Designing a minibinder against an archaeal nascent polypeptide-associated complex protein

The target is the nascent polypeptide-associated complex protein from Archaea, possibly only one domain of it. The binder is a 72-residue minibinder. Every structure and every outcome below is a computer prediction; no binding has been measured.

Target sequence: MIFMMDPRQMEKMMRQMGIKTKQIESSLVTIETSDGKILIAEPQVTEVDMQGQKTYQIAGSVKFEAGISEDDVKMVMEQANCSREQAMDALKQNKGDIAQAILSLQEQKKS
Starting design: DDVTVINIFIIGGKVVIVTNTLSKKDTNKTVEHDVKLDGEPPLVLDIHYVAEEDKDGKLRVQSLAVLRPADN

Here is the predicted structure of the unmutated complex.
Amino acid sequence: MIFMMDPRQMEKMMRQMGIKTKQIESSLVTIETSDGKILIAEPQVTEVDMQGQKTYQIAGSVKFEAGISEDDVKMVMEQANCSREQAMDALKQNKGDIAQAILSLQEQKKS
Amino acid sequence: DDVTVINIFIIGGKVVIVTNTLSKKDTNKTVEHDVKLDGEPPLVLDIHYVAEEDKDGKLRVQSLAVLRPADN
Repeated sequence: MIFMMDPRQMEKMMRQMGIKTKQIESSLVTIETSDGKILIAEPQVTEVDMQGQKTYQIAGSVKFEAGISEDDVKMVMEQANCSREQAMDALKQNKGDIAQAILSLQEQKKS
Repeated sequence: DDVTVINIFIIGGKVVIVTNTLSKKDTNKTVEHDVKLDGEPPLVLDIHYVAEEDKDGKLRVQSLAVLRPADN
């Protein structure tokens, strides 16, 4: 038998087990990883307390902001003949797209 | 239309993060997540998710997690 539950049944079980929940108001959750950032805007954040042991549930639509590798930075620096900081900024503005980062820096040099 | 749910647990002083996705076509989900603690027998988190559309059409998710010994 597949264990299927509606929200009312789940809330009842939580009460029977002594589990308390609390909604936490939040506009953004950010998780920083080695590969980039995970962003959840306007999340549903719930604190779940079971006999003093707290856990957290975060629900929403996820966006991923890619991390920038040192190899990508070096490539932009070499191709656009720019500083490390300029390469980093261009890559961030172009969501990690090396070709677009190089092109944007080359256009800026016209000034 | 998909909703990502992230559960953050502290078990035996260890932070355990479990991520799952629910949709309007998959509003019930049960998952098992293995937990290994130093010097402890292996444990399993059984996580049950239910989702329901609210008045604004957004998915509202509830979960229930039960920690148990592994069956092995």

The starting design is modelled against two parts of the target. Binder strand 1 runs along the target strand around Q53 to G60: I6 and I8 pair backbone to backbone with target I58 and Y56, and V5 and F9 pack on target Q57 and T55. Binder strands 3, 4 and 5 face the target's methionine-rich N-terminal region. There N28 reaches target M4 and M5, V50 sits on M5, D6, P7 and M10, Q62 rests on P7, and L64 packs on M10, M13 and M17. Each trial mutates the incumbent, the best design so far, and is compared with it.

Trial 1. Determine whether predicted binding rises after D2S + N28Q. Result: No, it stays flat, and the incumbent is kept. Binder D2 only brushes target S61, and S2 makes no lasting contact. Q28 keeps the side-chain hydrogen bond to the backbone of target M5 but loses N28's packing on M4. Both residues carry an amide, which probably explains why the bond survives.

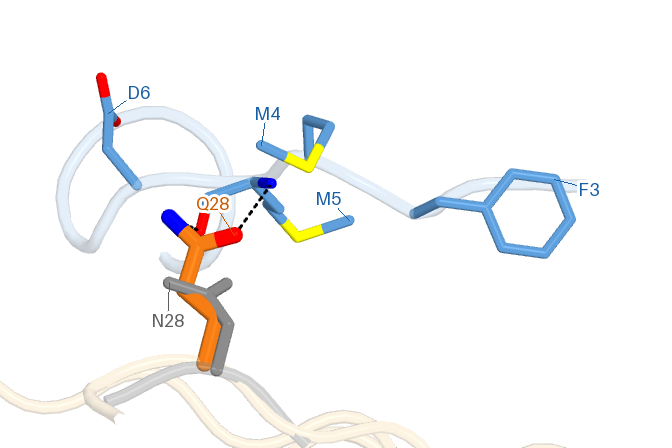
Close-up of N28Q, with the old side chain gray, the new one orange and target residues F3, M4, M5 and D6 blue. Each close-up shows one of several predicted models, with close polar atoms joined by dashes; the description keeps to bonds found in a majority of the models.

Trial 2. Does N7T + E52I reduce predicted binding to the target? Result: Yes, it reduces it, and the incumbent stays. Binder N7 lies at the fringe of target Y56 and Q57, while E52 packs on P7. With both mutations the model no longer gives a trustworthy complex, so the new contacts can't be read. The old contacts don't explain the loss, and neither mutation can be singled out.

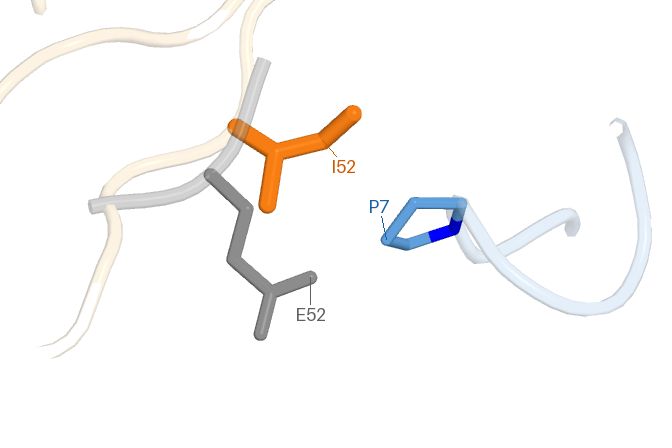
Close-up of E52I, with target residue P7.

Trial 3. Assume I6T + R60H were introduced. Is binding to the target predicted to drop? Result: Yes, it is predicted to drop, so the incumbent is unchanged. Binder I6 pairs through its backbone with target I58; R60 only grazes Q44. Threonine is smaller and more polar than isoleucine, which may suit this position less well. The predicted placement is unreliable, and the paired mutations leave the cause open.

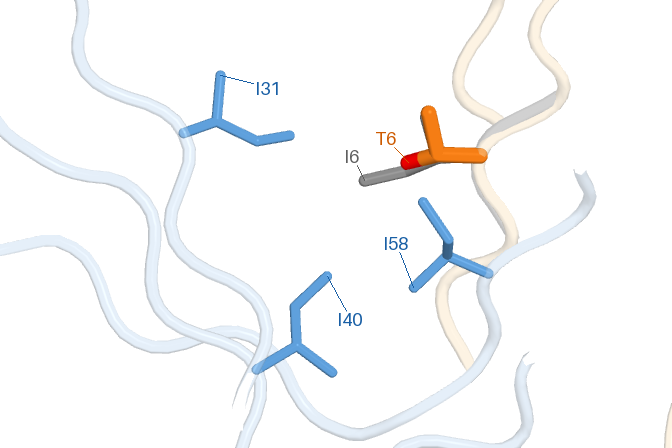
Close-up of I6T, laid onto the earlier design's pose, with target residues I31, I40 and I58.

Trial 4. Is V5A + V50I likely to make the binder stickier toward the target? Result: No, it is likely to be much less sticky, and the incumbent stands. Binder V5 packs on target Q57, and V50 on M5, D6, P7 and M10. Alanine offers less surface at position 5, while isoleucine adds bulk at position 50; either change could plausibly hurt. The trial can't separate them, and no dependable pose emerges.

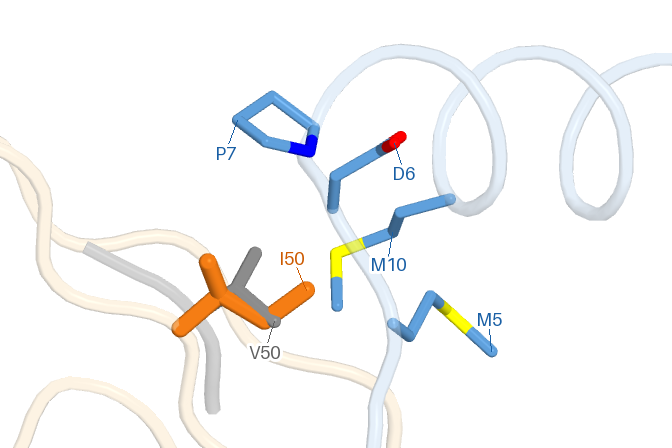
Close-up of V50I, with target residues M5, D6, P7 and M10.

Trial 5. How does I6Y + R60F change predicted affinity for the target? Result: It probably lowers it, and the incumbent is retained. The starting contacts are those of Trial 3: binder I6 pairs with target I58, and R60 lies beside Q44. Tyrosine is much larger than isoleucine and carries a hydroxyl. Taken with I6T, this hints that position 6 prefers a mid-sized, nonpolar side chain, although position 60 changed both times. The modelled complex is again uncertain.

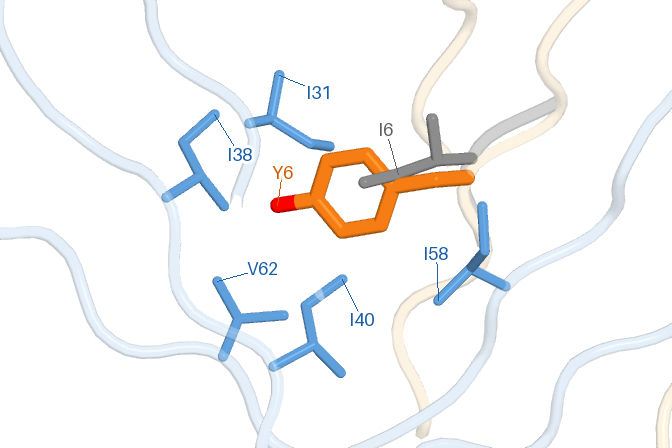
Close-up of I6Y, with target residues I31, I38, I40, I58 and V62.

Trial 6. Determine whether predicted binding rises after N28M + V50D. Result: No, it falls by a large margin, and the incumbent remains. Methionine cannot replace the side-chain hydrogen bond that binder N28 makes to the backbone of target M5. Aspartate puts a negative charge where V50 packed beside target D6, so repulsion is a reasonable inference. The share owed to each mutation is unknown, and the pose is not reliable enough to show new contacts.

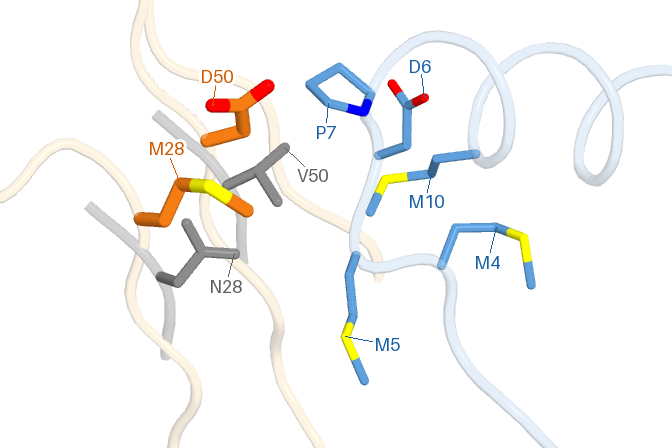
Close-up of V50D and N28M, with target residues M4, M5, D6, P7 and M10.

Trial 7. Does F9K + L64M reduce predicted binding to the target? Result: Yes, it reduces it greatly; the incumbent is kept. Binder F9 packs on target T55, and L64 packs on M10, M13 and M17. Lysine replaces an aromatic ring with a charged chain, a likely handicap at position 9. L64M is a milder swap between nonpolar residues, but its own effect is not isolated, and the model leaves the new arrangement unresolved.

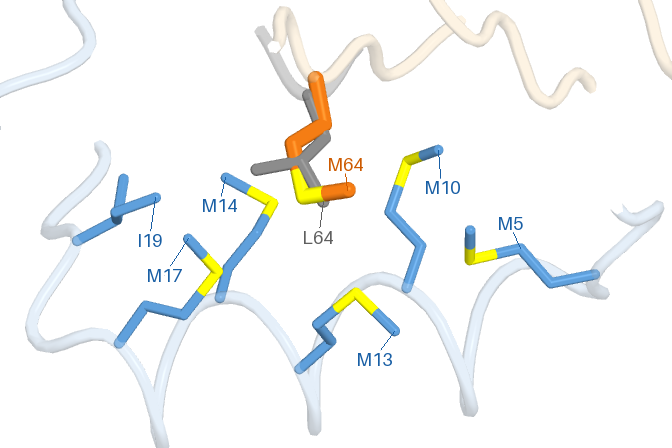
Close-up of L64M, with target residues M5, M10, M13, M14, M17 and I19.

Trial 8. Assume R60Y were introduced. Is binding to the target predicted to drop? Result: No, it is predicted to stay level, so the incumbent does not change. Binder R60 scarcely meets target Q44, whereas Y60 packs against it. Meanwhile N28, elsewhere on the binder, loses its packing on target M4. The gain and the loss may offset each other.

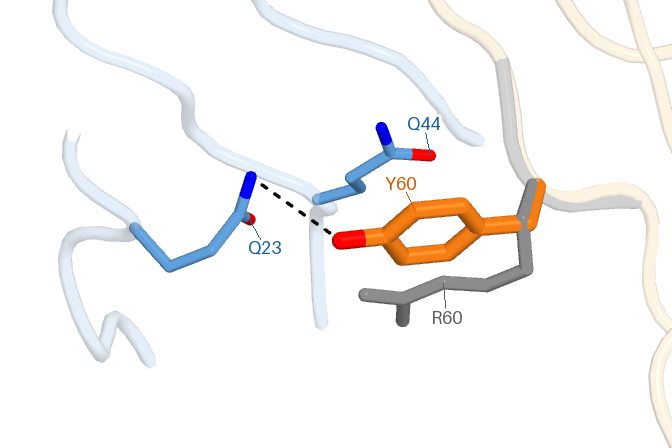
Close-up of R60Y, with target residues Q23 and Q44.

Trial 9. Is Q62M likely to make the binder stickier toward the target? Result: Yes, it is likely to be stickier, and the design with M62 becomes the new incumbent. Binder Q62 packs only on target P7; M62 packs on P7, M10 and E11. A nonpolar side chain probably suits this surface better than a polar amide. As the only mutation, Q62M accounts for the predicted gain.

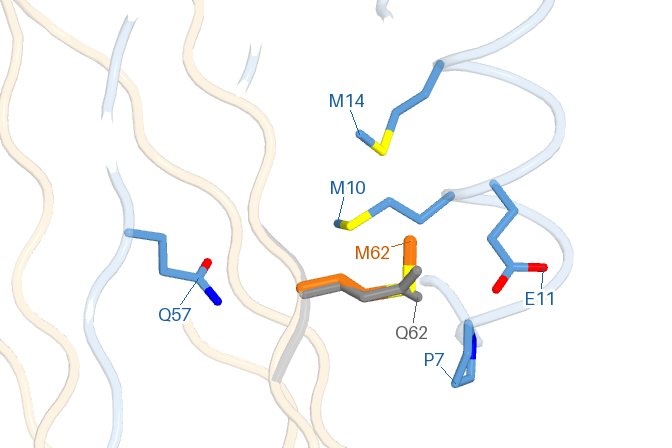
Close-up of Q62M, with target residues P7, M10, E11, M14 and Q57.

Trial 10. How does V50T + R60Y change predicted affinity for the target? Result: It probably raises it, and this design, which keeps M62, is the new incumbent. Binder T50 still packs on target D6, P7 and M10, and its side chain now hydrogen-bonds to the backbone of M5. Y60 packs on P7, Q23 and Q44 and hydrogen-bonds to Q23. On the debit side, binder E52 comes close to the like-charged D6, and L64 trades M13 and M17 for M14. The added polar contacts plausibly help. R60Y alone was flat in Trial 8, but that was before M62, so the credit stays shared.

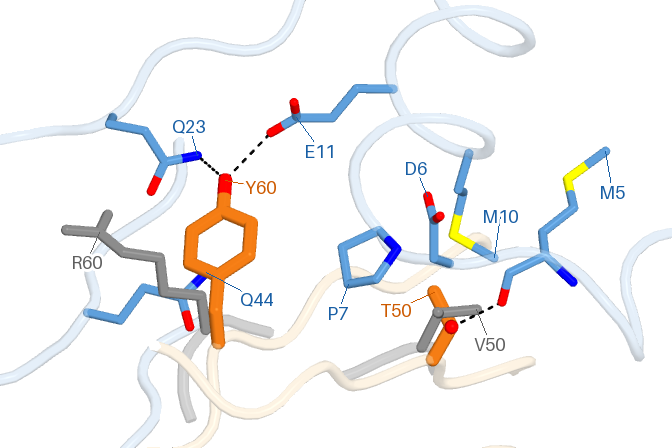
Close-up of V50T and R60Y, with target residues M5, D6, P7, M10, E11, Q23 and Q44.

Trial 11. Determine whether predicted binding rises after I8M + V61T + M62G + S63Y. Result: No, it falls sharply, and the incumbent is untouched. Binder I8 pairs with target Y56 and packs on I58; V61 makes backbone hydrogen bonds to Q44 and Q57; S63 bonds to Q57 through both backbone and side chain. M62 packs on P7, M10, E11, M14 and T46, and glycine has no side chain to do that. This is a likely contributor, but four mutations arrive together and the predicted complex is not trustworthy.

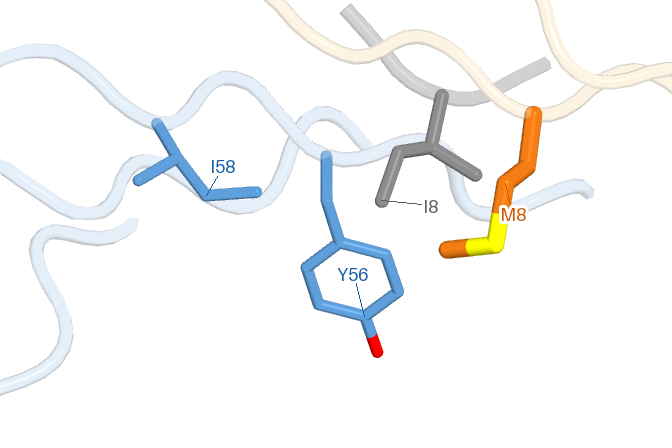
Close-up of I8M, laid onto the earlier design's pose, with target residues Y56 and I58.

Trial 12. Does V3T + N28H + H48F + L64F reduce predicted binding to the target? Result: No, it increases it, and the quadruple mutant becomes the incumbent. Binder L64 packs on target M10 and M14; F64 covers I2, M10, M13, M14, M17 and I19. H28 packs on F3 and M4 and hydrogen-bonds to the backbone of M5, where N28 had only loose contacts. F48 keeps the packing on I2 but gives up H48's hydrogen bond there and its contact with M10. T3 touches the same residues as V3. The large aromatic ring at 64 is a plausible source of the gain, though not an isolated one.

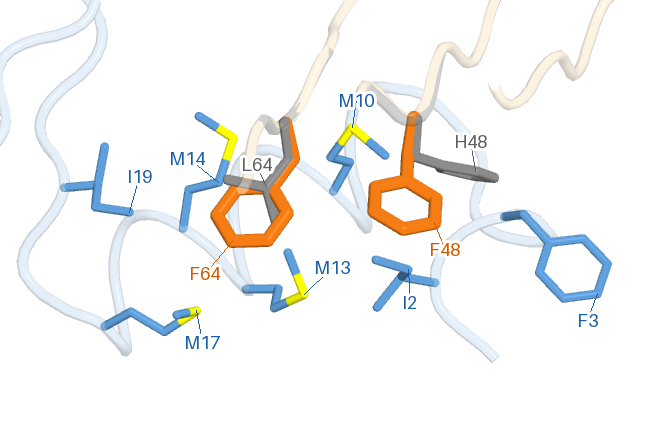
Close-up of L64F and H48F, with target residues I2, F3, M10, M13, M14, M17 and I19.

Trial 13. Assume T3V + H28N + M62R + F64L were introduced. Is binding to the target predicted to drop? Result: Yes, it is predicted to drop a long way, and the incumbent holds. Binder R62 forms a salt bridge with target E11 but loses M62's packing on P7, M10, M14 and T46. L64 retains only M13 from F64's broad set. N28 keeps M4 but loses F3 and the bond to M5, and T50's bond to M5 disappears too. One new charge pair probably cannot repay so much lost packing, but the four effects remain tangled.

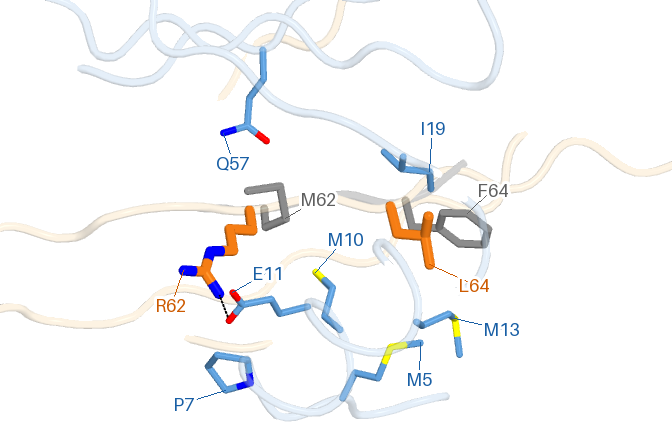
Close-up of M62R and F64L, with target residues M5, P7, M10, E11, M13, I19 and Q57.

Trial 14. Is I10N likely to make the binder stickier toward the target? Result: No, its stickiness is likely unchanged, and the incumbent stays. The backbone of binder I10 hydrogen-bonds to target Q53; N10 merely skims that residue. This contact therefore seems to contribute little to the prediction.

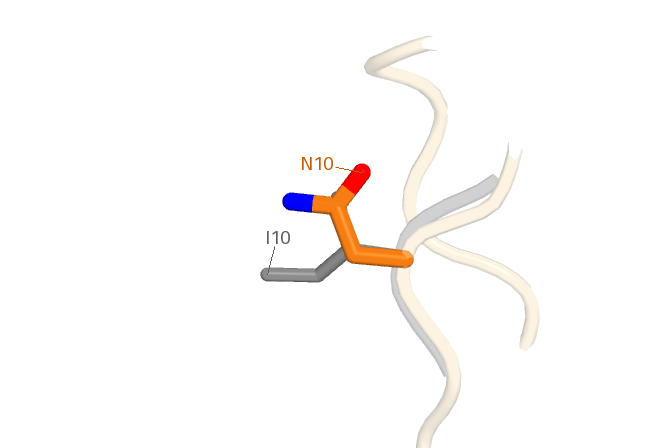
Close-up of I10N, where no target residue is close enough to be drawn.

Trial 15. How does T4F + V5M change predicted affinity for the target? Result: It probably lowers it, so the incumbent is kept. Binder F4 preserves T4's backbone pairing with target G60 and its packing on V62. M5 moves its packing from Q57 to A59, and V61 loses its backbone hydrogen bond to Q57. The longer side chain at position 5 may disturb this edge, but T4F cannot be cleared of blame.

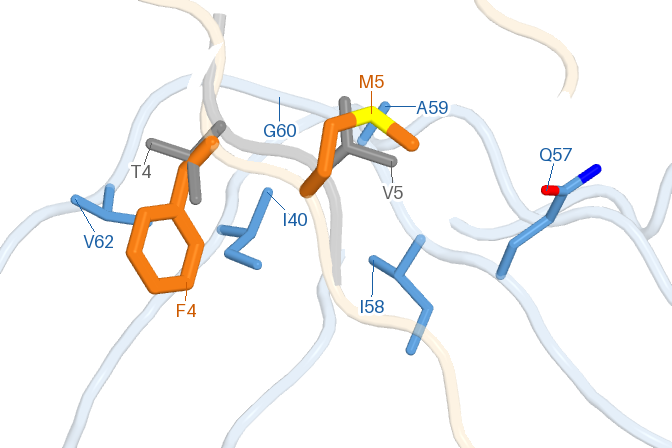
Close-up of T4F and V5M, with target residues I40, Q57, I58, A59, G60 and V62.

Trial 16. Determine whether predicted binding rises after I8W + H28F. Result: No, it falls, and the incumbent remains in place. Binder W8 keeps the backbone pairing with target Y56 but packs on Y56 instead of I58. F28 has only faint contact with M4 and M5, and its side chain cannot make H28's hydrogen bond. That missing bond is a reasonable suspect, with I8W a possible partner.

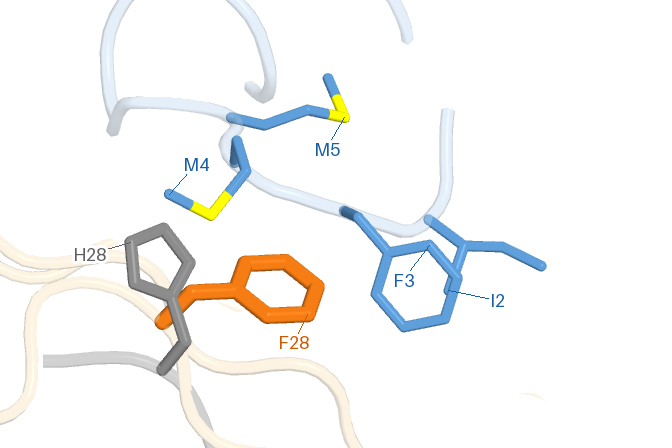
Close-up of H28F, with target residues I2, F3, M4 and M5.

Trial 17. Does V5I + F48I + V61W + S63L reduce predicted binding to the target? Result: Yes, it reduces it severely, and the incumbent is unchanged. Binder V5 packs on target Q57, F48 on I2 and V61 on A59, while S63 hydrogen-bonds to Q57. Leucine cannot replace the serine side chain's bond, which may be part of the cost. The model finds no credible complex, and the four contributions can't be divided.

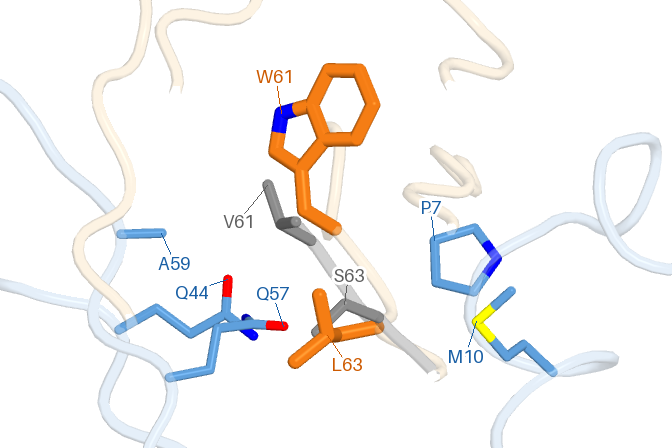
Close-up of V61W and S63L, laid onto the earlier design's pose, with target residues P7, M10, Q44, Q57 and A59.

Trial 18. Assume I8L were introduced. Is binding to the target predicted to drop? Result: No, it is predicted to stay level, and the incumbent is retained. Binder L8 keeps the backbone pairing with target Y56 but loses I8's packing on I58. Leucine is similar in size and equally nonpolar, which probably makes it tolerable.

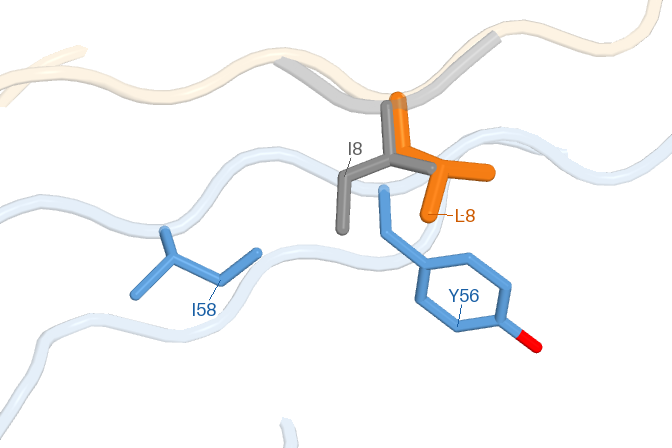
Close-up of I8L, with target residues Y56 and I58.

The overall best is the design from Trial 12. It differs from the start by V3T, N28H, H48F, V50T, R60Y, Q62M and L64F, and it is predicted to bind far better, with a confidently modelled interface.

Final design: DDTTVINIFIIGGKVVIVTNTLSKKDTHKTVEHDVKLDGEPPLVLDIFYTAEEDKDGKLYVMSFAVLRPADN

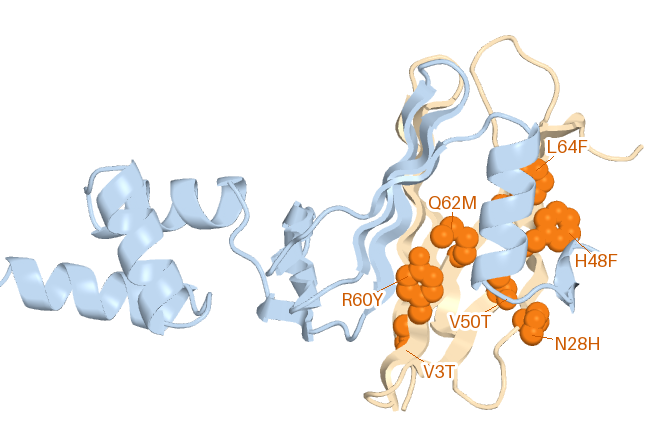
The whole final complex, with the target pale blue, the binder pale orange and the side chains that differ from the start shown as orange spheres.

What does this target want from a binder? The predictions favor broad nonpolar contact with its N-terminal methionines. Position 62 gives the clearest lesson: methionine helps on its own, while glycine and arginine appear only in combinations that fall far. At position 64, phenylalanine makes the widest contact, though its gain is shared.

Near target M5, the predictions favor side chains that can hydrogen-bond. Histidine at 28 and threonine at 50 both do so in the best design; methionine and phenylalanine at 28 occur only in losing pairs. Position 50 is best kept small and uncharged, since isoleucine and aspartate there both accompany large losses. Tyrosine at 60 is neutral alone but belongs to a winning pair once M62 is present.

Along strand 1, keep the backbone pairing, with valine at 5 and isoleucine at 6; every replacement tried there sits in a losing combination. Position 8 accepts leucine, and position 10 accepts asparagine. On strand 5, V61 and S63 are best left alone, as their replacements appear only in failing sets. Avoid adding negative charge near target D6 and E11, and don't expect a single salt bridge to make up for lost packing.